# Step-by-step edits to a minibinder against N-acetyldiaminobutyrate dehydratase

Target, N-acetyldiaminobutyrate dehydratase from Polyangium (possibly one domain of it): MTVNPIKLMDALRGEGDREVRTVLADERRKLVLIALREGALLAAHHAIHPITIHCLEGQGELRVGEEAFAMSPGVVVPLDAHVVHEVEGRPALVLLVTMFRDKK

Starting binder, an 80-residue minibinder: NVIKINGIYIATKIVKGFTFVVKWTEKSDYAALYVYDKNGEELGMVAVKKTEIDVEDPTVSQVKAAFRSVGLDDVVDELN

The two are predicted to dock like this:
Amino acid sequence: MTVNPIKLMDALRGEGDREVRTVLADERRKLVLIALREGALLAAHHAIHPITIHCLEGQGELRVGEEAFAMSPGVVVPLDAHVVHEVEGRPALVLLVTMFRDKK
Amino acid sequence: NVIKINGIYIATKIVKGFTFVVKWTEKSDYAALYVYDKNGEELGMVAVKKTEIDVEDPTVSQVKAAFRSVGLDDVVDELN
Repeated sequence: MTVNPIKLMDALRGEGDREVRTVLADERRKLVLIALREGALLAAHHAIHPITIHCLEGQGELRVGEEAFAMSPGVVVPLDAHVVHEVEGRPALVLLVTMFRDKK
Repeated sequence: NVIKINGIYIATKIVKGFTFVVKWTEKSDYAALYVYDKNGEELGMVAVKKTEIDVEDPTVSQVKAAFRSVGLDDVVDELN
């Protein structure tokens, strides 16, 4: 059994207003680190798998349908598959997105 | 071909067995882009600026860029 710790913030290079880095991808899960800077928008989308969105740093807003949720360090939002969402930096935040995959 | 239902334009294109569906209205700066596999199962959805995609005839490159921009690179991998 091999355990490989990951230092999430090492994946960020500080490049651009929107930075998207896949940190881990295997058959069971995928981890994506997203930095939004200068008020950048992660445009509306949905995944076909359930996800959690975890704010690691900064401040922002998650919008889901007609609802808006403040994102700040320590906030975690679970979303079912196909739930449309978008995120805006206010002015900047770093998110960890975990996707729960099922290869059936 | 493009159809219009209740002010919503819908275009469909098939590429290598995948179906691209683009939906937009005249007033929005964004279009909704969907990708389906050959079995009709949805692979993903993303809003994309109309200036970044040919809404009536999207290219594979444009579709990949749109999904990559929101971290849905599983969709990109399927199209490779």

The structures and binding outcomes below were all computed by a structure prediction model; none was measured. Each step tested one edit on the parent, meaning the best design so far.

The site on the target combined strand residues (Arg18, Val20, Thr22, Lys30, Val32 and Met99) with loop residues (Leu41 to Ile48, plus His82, Val84 and Arg101). It therefore offered greasy patches, several histidines and the positive charges of Lys30 and Arg101.

In the starting model, the binder met this surface in two main regions. Around its strand 5, Glu42 hydrogen-bonded to the target's His46, Met45 and Val46 packed against the histidine loop, and Ala47 paired with the target's Ala44 through the backbone. Further along, Val70 and Leu72 covered greasy loop residues, while Asp73 and Asp74 faced Lys30.

## Step 1: Asp74 to Trp

The edit replaced Asp74, in the binder's helix 2, with Trp, and predicted affinity decreased. In the parent, Asp74 formed salt bridges with the target's Lys30 and Arg101. The model could not place Trp74 reliably, so no contacts could be read for it. A likely reason for the drop is the lost negative charge: Trp is large and aromatic, but it cannot pair with two positive residues as an acid does. The parent stayed the starting design.

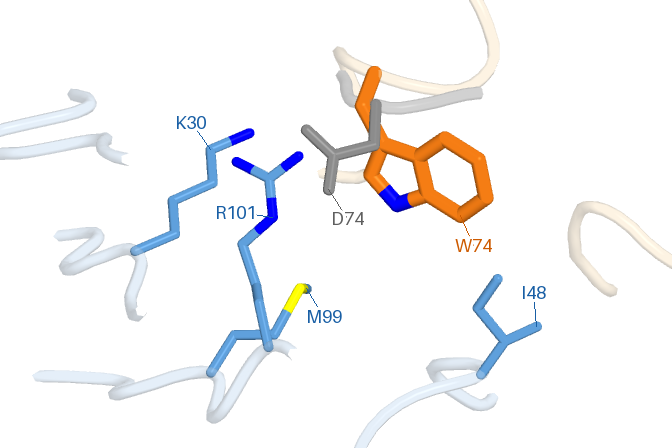
Close-up of Asp74 to Trp, with the old side chain in gray, the new one in orange and the target's Lys30, Ile48, Met99 and Arg101 in blue. The close-ups each come from a single predicted structure, whose polar contacts are dashed; the discussion ignores those that don't recur across predictions.

## Step 2: Leu43 to Lys

The edit put Lys in place of Leu43, on the binder's strand 5, and the design ranked far worse in predicted binding. Leu43 had made only marginal contact with the target's Ile48, and Lys43 had no dependable placement in the model. Swapping a greasy side chain for a charged one beside a greasy target residue probably hurt, although so slight a contact does not fully account for so large a fall. The parent was unchanged.

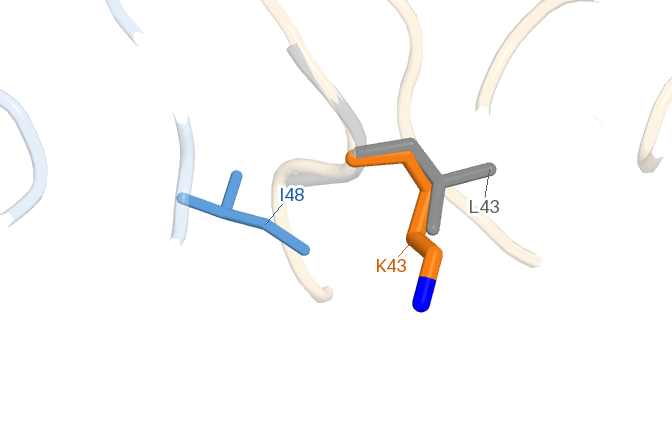
Close-up of Leu43 to Lys, the variant laid onto the earlier design's pose, with the target's Ile48.

## Step 3: Asp74 to Leu

The edit returned to Asp74 in helix 2, this time introducing Leu. The predicted effect was strongly negative. The parent's salt bridges to the target's Lys30 and Arg101 were again at stake, and Leu74 was not positioned with confidence. As with Trp, the replacement had no charge, which plausibly left the two positive target residues without their partner. The starting design remained the parent.

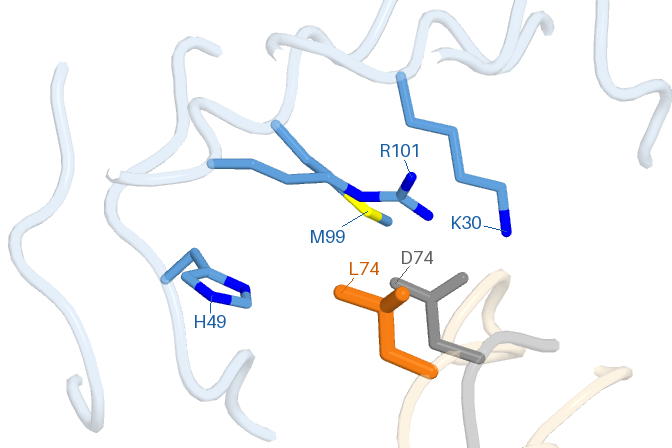
Close-up of Asp74 to Leu, with the target's Lys30, His49, Met99 and Arg101.

## Step 4: Ala47 to Gly

The edit trimmed Ala47, on strand 5, to Gly, and predicted affinity fell. The backbone-to-backbone hydrogen bond with the target's Ala44 survived in the model, but the side-chain packing on Ala44 disappeared. Gly has no side chain beyond a hydrogen, so the loss of that small greasy contact may explain the result. The edit was not carried forward.

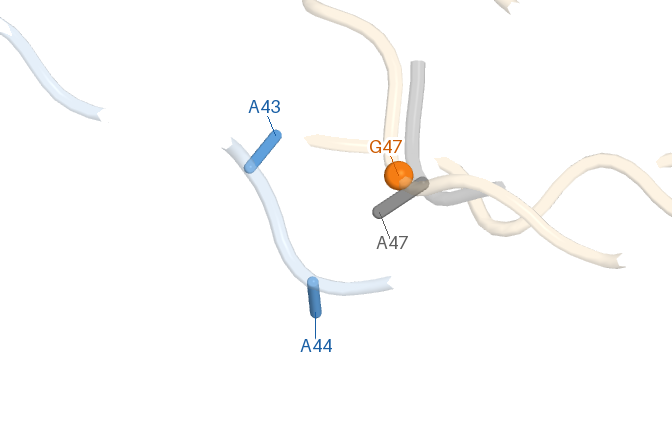
Close-up of Ala47 to Gly, with the target's Ala43 and Ala44.

## Step 5: Val70 to Glu

The edit exchanged Val70, in helix 1, for Glu, and the design ranked far worse by prediction. Val70 had packed against the target's Leu42, Ala43 and His45. Glu70 could not be placed with any certainty. The probable problem was polarity: a charged side chain is poorly suited to a pocket lined largely by Leu and Ala. The parent still had Val70.

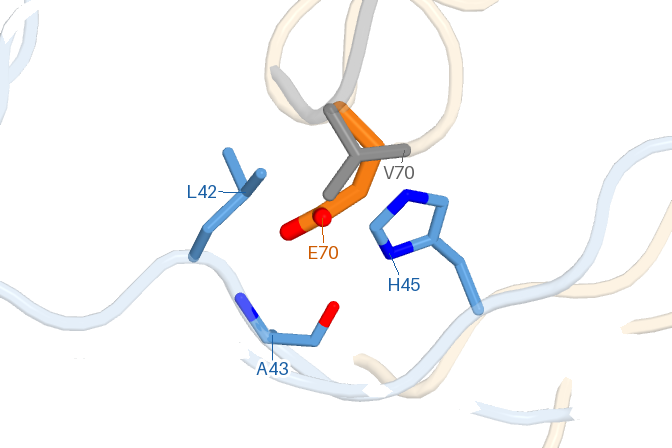
Close-up of Val70 to Glu, the variant laid onto the earlier design's pose, with the target's Leu42, Ala43 and His45.

## Step 6: Asp73 to His

The edit changed Asp73, at helix 2, to His, and the predicted effect was negative. Asp73 had hydrogen-bonded to the target's Thr22 and formed a salt bridge with its Lys30. The model gave no trustworthy position for His73. His can carry a positive charge but not a negative one, so it was probably a poor neighbor for Lys30. Asp73 stayed in the parent.

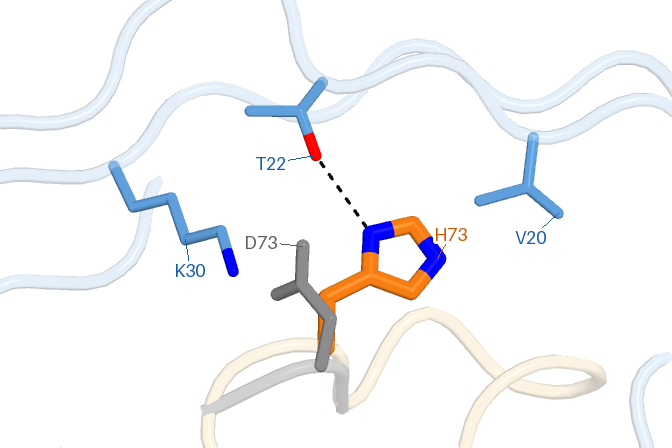
Close-up of Asp73 to His, with the target's Val20, Thr22 and Lys30.

## Step 7: Glu42 to Asp

The edit shortened Glu42, in a binder loop, to Asp, and predicted affinity increased. Glu42 had hydrogen-bonded to the target's His46. Asp42 kept that bond, added another to the target's His82 and packed against His82 as well. The acid group was the same and only the side chain's length differed, so the shorter reach probably suited the space between the two histidines better. This design became the new parent, with Asp42 carried forward.

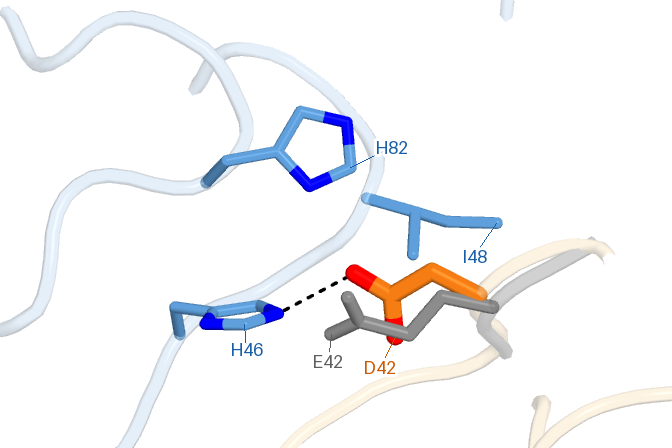
Close-up of Glu42 to Asp, with the target's His46, Ile48 and His82.

## Step 8: Leu72 to Ser

The edit replaced Leu72, in the loop before helix 2, with Ser, and the design ranked worse in predicted binding. Leu72 had packed on the target's His45 and Ala47. Ser72 kept only a glancing contact with His45 and Lys30. Ser is smaller and more polar than Leu, so it probably left this part of the surface poorly covered. The parent remained the Asp42 design.

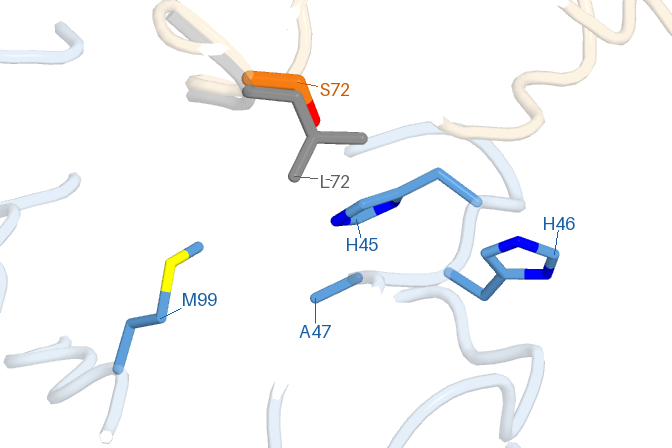
Close-up of Leu72 to Ser, with the target's His45, His46, Ala47 and Met99.

## Step 9: Ala47 to Pro

The edit put Pro at position 47 on strand 5, and predicted affinity fell sharply. Here the binder settled in a different pose. Ala47's backbone pairing and packing with the target's Ala44 were gone; Pro47 instead made a backbone hydrogen bond to the target's Arg18 and packed on Arg18 and Leu42. Pro is rigid and lacks the backbone N-H of other residues, so it was probably incompatible with the original strand pairing. The parent kept Ala47.

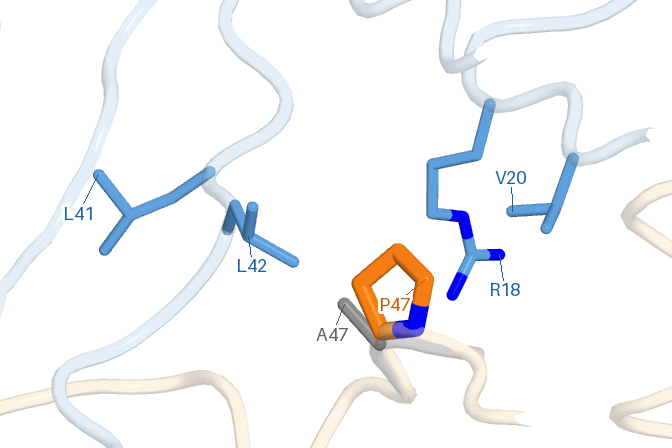
Close-up of Ala47 to Pro, the old binder laid onto the new pose, with the target's Arg18, Val20, Leu41 and Leu42.

## Step 10: Asp73 to Thr

The edit changed Asp73, at helix 2, to Thr, and predicted affinity stayed about level. The parent's hydrogen bond to the target's Thr22 and salt bridge with Lys30 gave way to a single hydrogen bond between Thr73 and Lys30. A small polar side chain that still engaged Lys30 may have been enough to offset the lost charge. With no clear gain, the edit was not adopted.

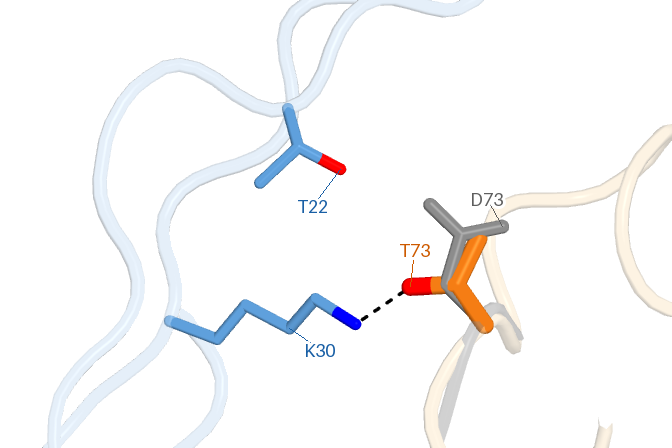
Close-up of Asp73 to Thr, with the target's Thr22 and Lys30.

## Step 11: Ala47 to Phe

The edit enlarged Ala47, on strand 5, to Phe, and the design ranked about the same as the parent by prediction. Both the backbone-to-backbone hydrogen bond with the target's Ala44 and the packing on Ala44 were retained. That fits the near-tie: the contacts were of the same kind, and the much larger aromatic ring reached no additional target residue. Ala47 stayed in the parent.

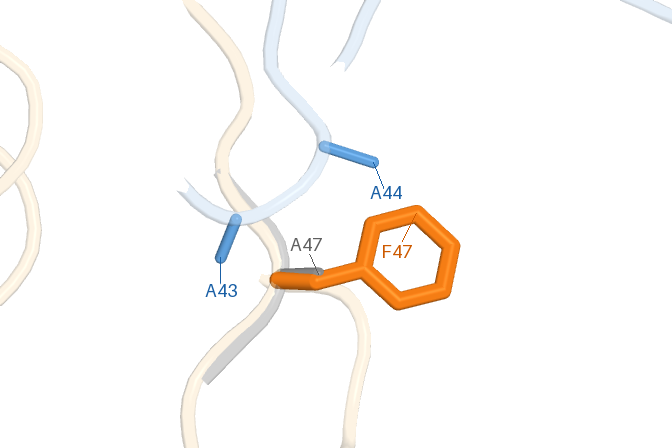
Close-up of Ala47 to Phe, with the target's Ala43 and Ala44.

## Step 12: Asp42 to Gln

The edit replaced the loop residue Asp42 with Gln, and the predicted effect was strongly negative. Asp42 had hydrogen-bonded to the target's His46 and His82 and packed on His82, whereas Gln42 had no position the model could support. Gln is polar but uncharged and longer than Asp, so losing the negative charge, the compact size or both could be responsible. Asp42 was retained.

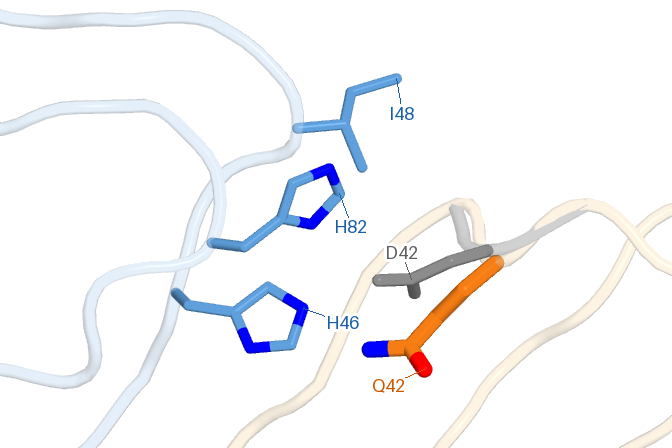
Close-up of Asp42 to Gln, the variant laid onto the earlier design's pose, with the target's His46, Ile48 and His82.

## Step 13: Asp74 to Ala

The edit cut Asp74, in helix 2, back to Ala, and predicted affinity dropped by a large margin. Both salt bridges, to the target's Lys30 and Arg101, were lost, leaving Ala74 with a faint touch on Lys30. This small replacement had no bulk to cause a clash, which strengthens the inference that the missing negative charge mattered. The parent was unchanged.

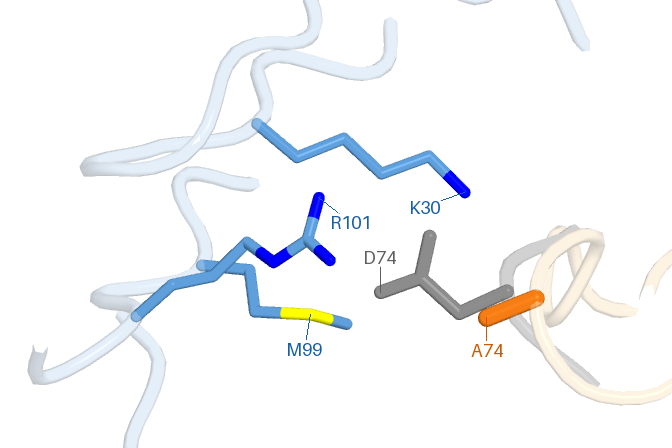
Close-up of Asp74 to Ala, with the target's Lys30, Met99 and Arg101.

## Step 14: Tyr30 to Arg

The edit replaced Tyr30, on the binder's strand 4, with Arg, and the design ranked better in predicted binding. Tyr30 had only brushed the target's Leu41 and Ala43, and Arg30 did the same. The contacts therefore do not explain the gain, and its cause remains open. The new parent carried both Asp42 and Arg30.

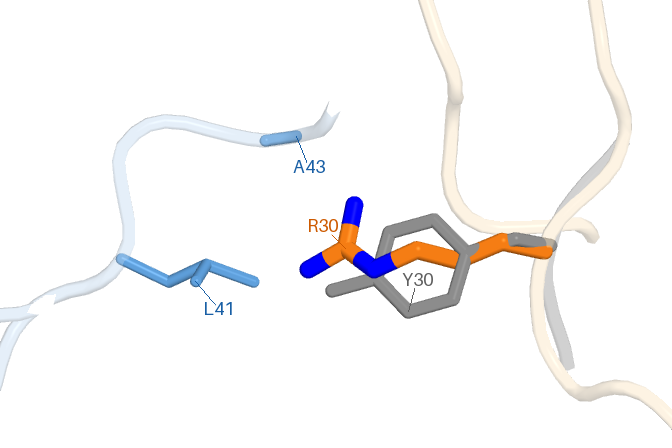
Close-up of Tyr30 to Arg, with the target's Leu41 and Ala43.

## Step 15: Val70 to Leu

The edit lengthened Val70, in helix 1, to Leu, and predicted affinity fell by a wide margin. Leu70 still packed on the target's Leu42 and His45 but no longer on Ala43. Elsewhere, Arg30 gained packing on Ala43 and Gly71 gained a backbone hydrogen bond to Lys30, while Ser69 lost its backbone hydrogen bond to Arg18. Leu is just as greasy as Val, so its larger size may have disturbed a close fit. The parent kept Val70.

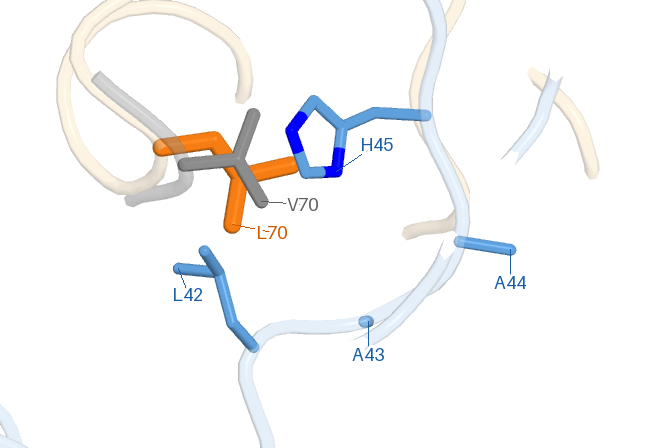
Close-up of Val70 to Leu, with the target's Leu42, Ala43, Ala44 and His45.

## Step 16: Leu72 to Glu

The edit exchanged Leu72, in the loop before helix 2, for Glu, and the predicted effect was negative. Glu72 still packed on the target's Ala47, but the parent's packing on His45 was gone. A charged side chain was probably a weaker match than Leu for this packing role. Leu72 remained in the parent.

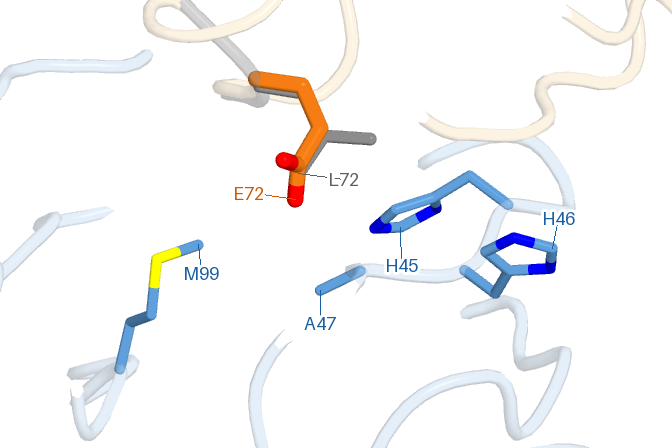
Close-up of Leu72 to Glu, with the target's His45, His46, Ala47 and Met99.

## Step 17: Val46 to Leu

The edit changed Val46, on strand 5, to Leu, and the design ranked far worse by prediction. Val46 had packed on the target's His45, and so did Leu46. The listed contacts do not account for the large drop; the extra size of Leu may have strained the fit, but nothing in the model's contacts confirms it. Val46 stayed.

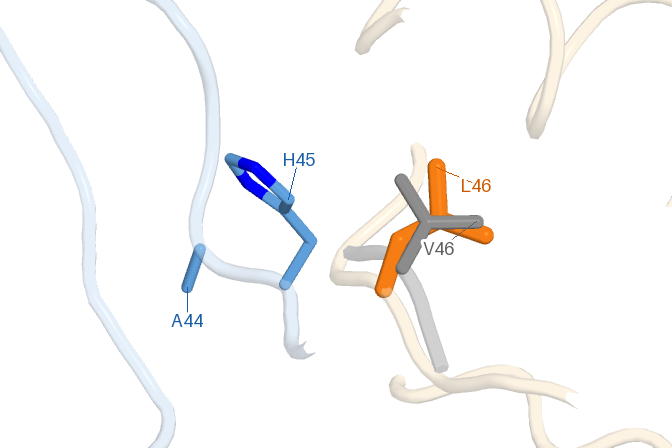
Close-up of Val46 to Leu, with the target's Ala44 and His45.

## Step 18: Asp42 to Leu

The edit put Leu in place of the loop residue Asp42, and predicted affinity decreased greatly. The hydrogen bonds to the target's His46 and His82 were lost, as was the packing on His82; Leu42 packed on His46 instead. Nearby, the binder's Met45 also lost its packing on the target's Val84. A greasy side chain cannot replace the acid's polar contacts, which probably explains much of the fall. The parent stood.

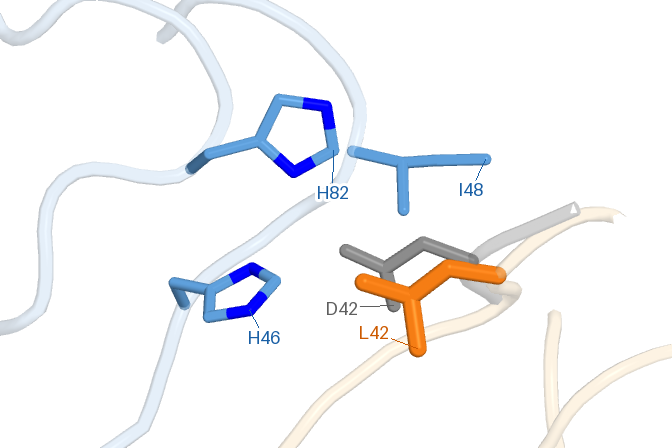
Close-up of Asp42 to Leu, with the target's His46, Ile48 and His82.

## The final design

The best design was the parent from Step 14, which differed from the start by Glu42 to Asp and Tyr30 to Arg. Its predicted affinity was far higher than that of the starting design, and its interface was modelled with confidence.

Final binder: NVIKINGIYIATKIVKGFTFVVKWTEKSDRAALYVYDKNGEDLGMVAVKKTEIDVEDPTVSQVKAAFRSVGLDDVVDELN

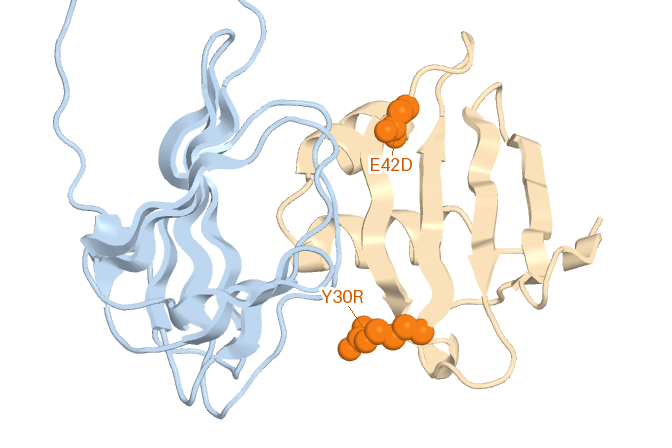
The whole final complex, with the target in pale blue, the binder in pale orange and the side chains that differ from the start as orange spheres.

## What this target wants from a binder

The predictions favor an acid at binder position 74, facing the target's Lys30 and Arg101. Trp, Leu and Ala all ranked worse there, and all three lacked the charge. Position 73 was more forgiving: Thr roughly matched Asp, while His ranked worse, so a small polar side chain appears sufficient beside Lys30.

At position 42, the predictions favor a short acid between the target's His46 and His82. Asp ranked better than Glu, and both Gln and Leu fell far behind Asp.

Greasy side chains of the right size are favored along the target's Leu42 to Ala47 loop. Val suited position 70 better than charged Glu or larger Leu, and Val also outranked Leu at position 46, though the contacts leave that result unexplained. Leu at position 72 outranked Ser and Glu. Leu was also preferred to Lys at position 43, the only alternative tried.

Position 47 needs its backbone pairing with the target's Ala44 and some side-chain packing. Ala and Phe were nearly equal, Gly was worse, and Pro, which came with a changed pose, was far worse.

At position 30, Arg was favored over Tyr for reasons the contacts do not show, so it is a weaker basis for a general rule. Overall, the predictions advise against removing the acids at positions 42 and 74, placing charge in the greasy patches, enlarging the valines, or putting Pro in the pairing strand.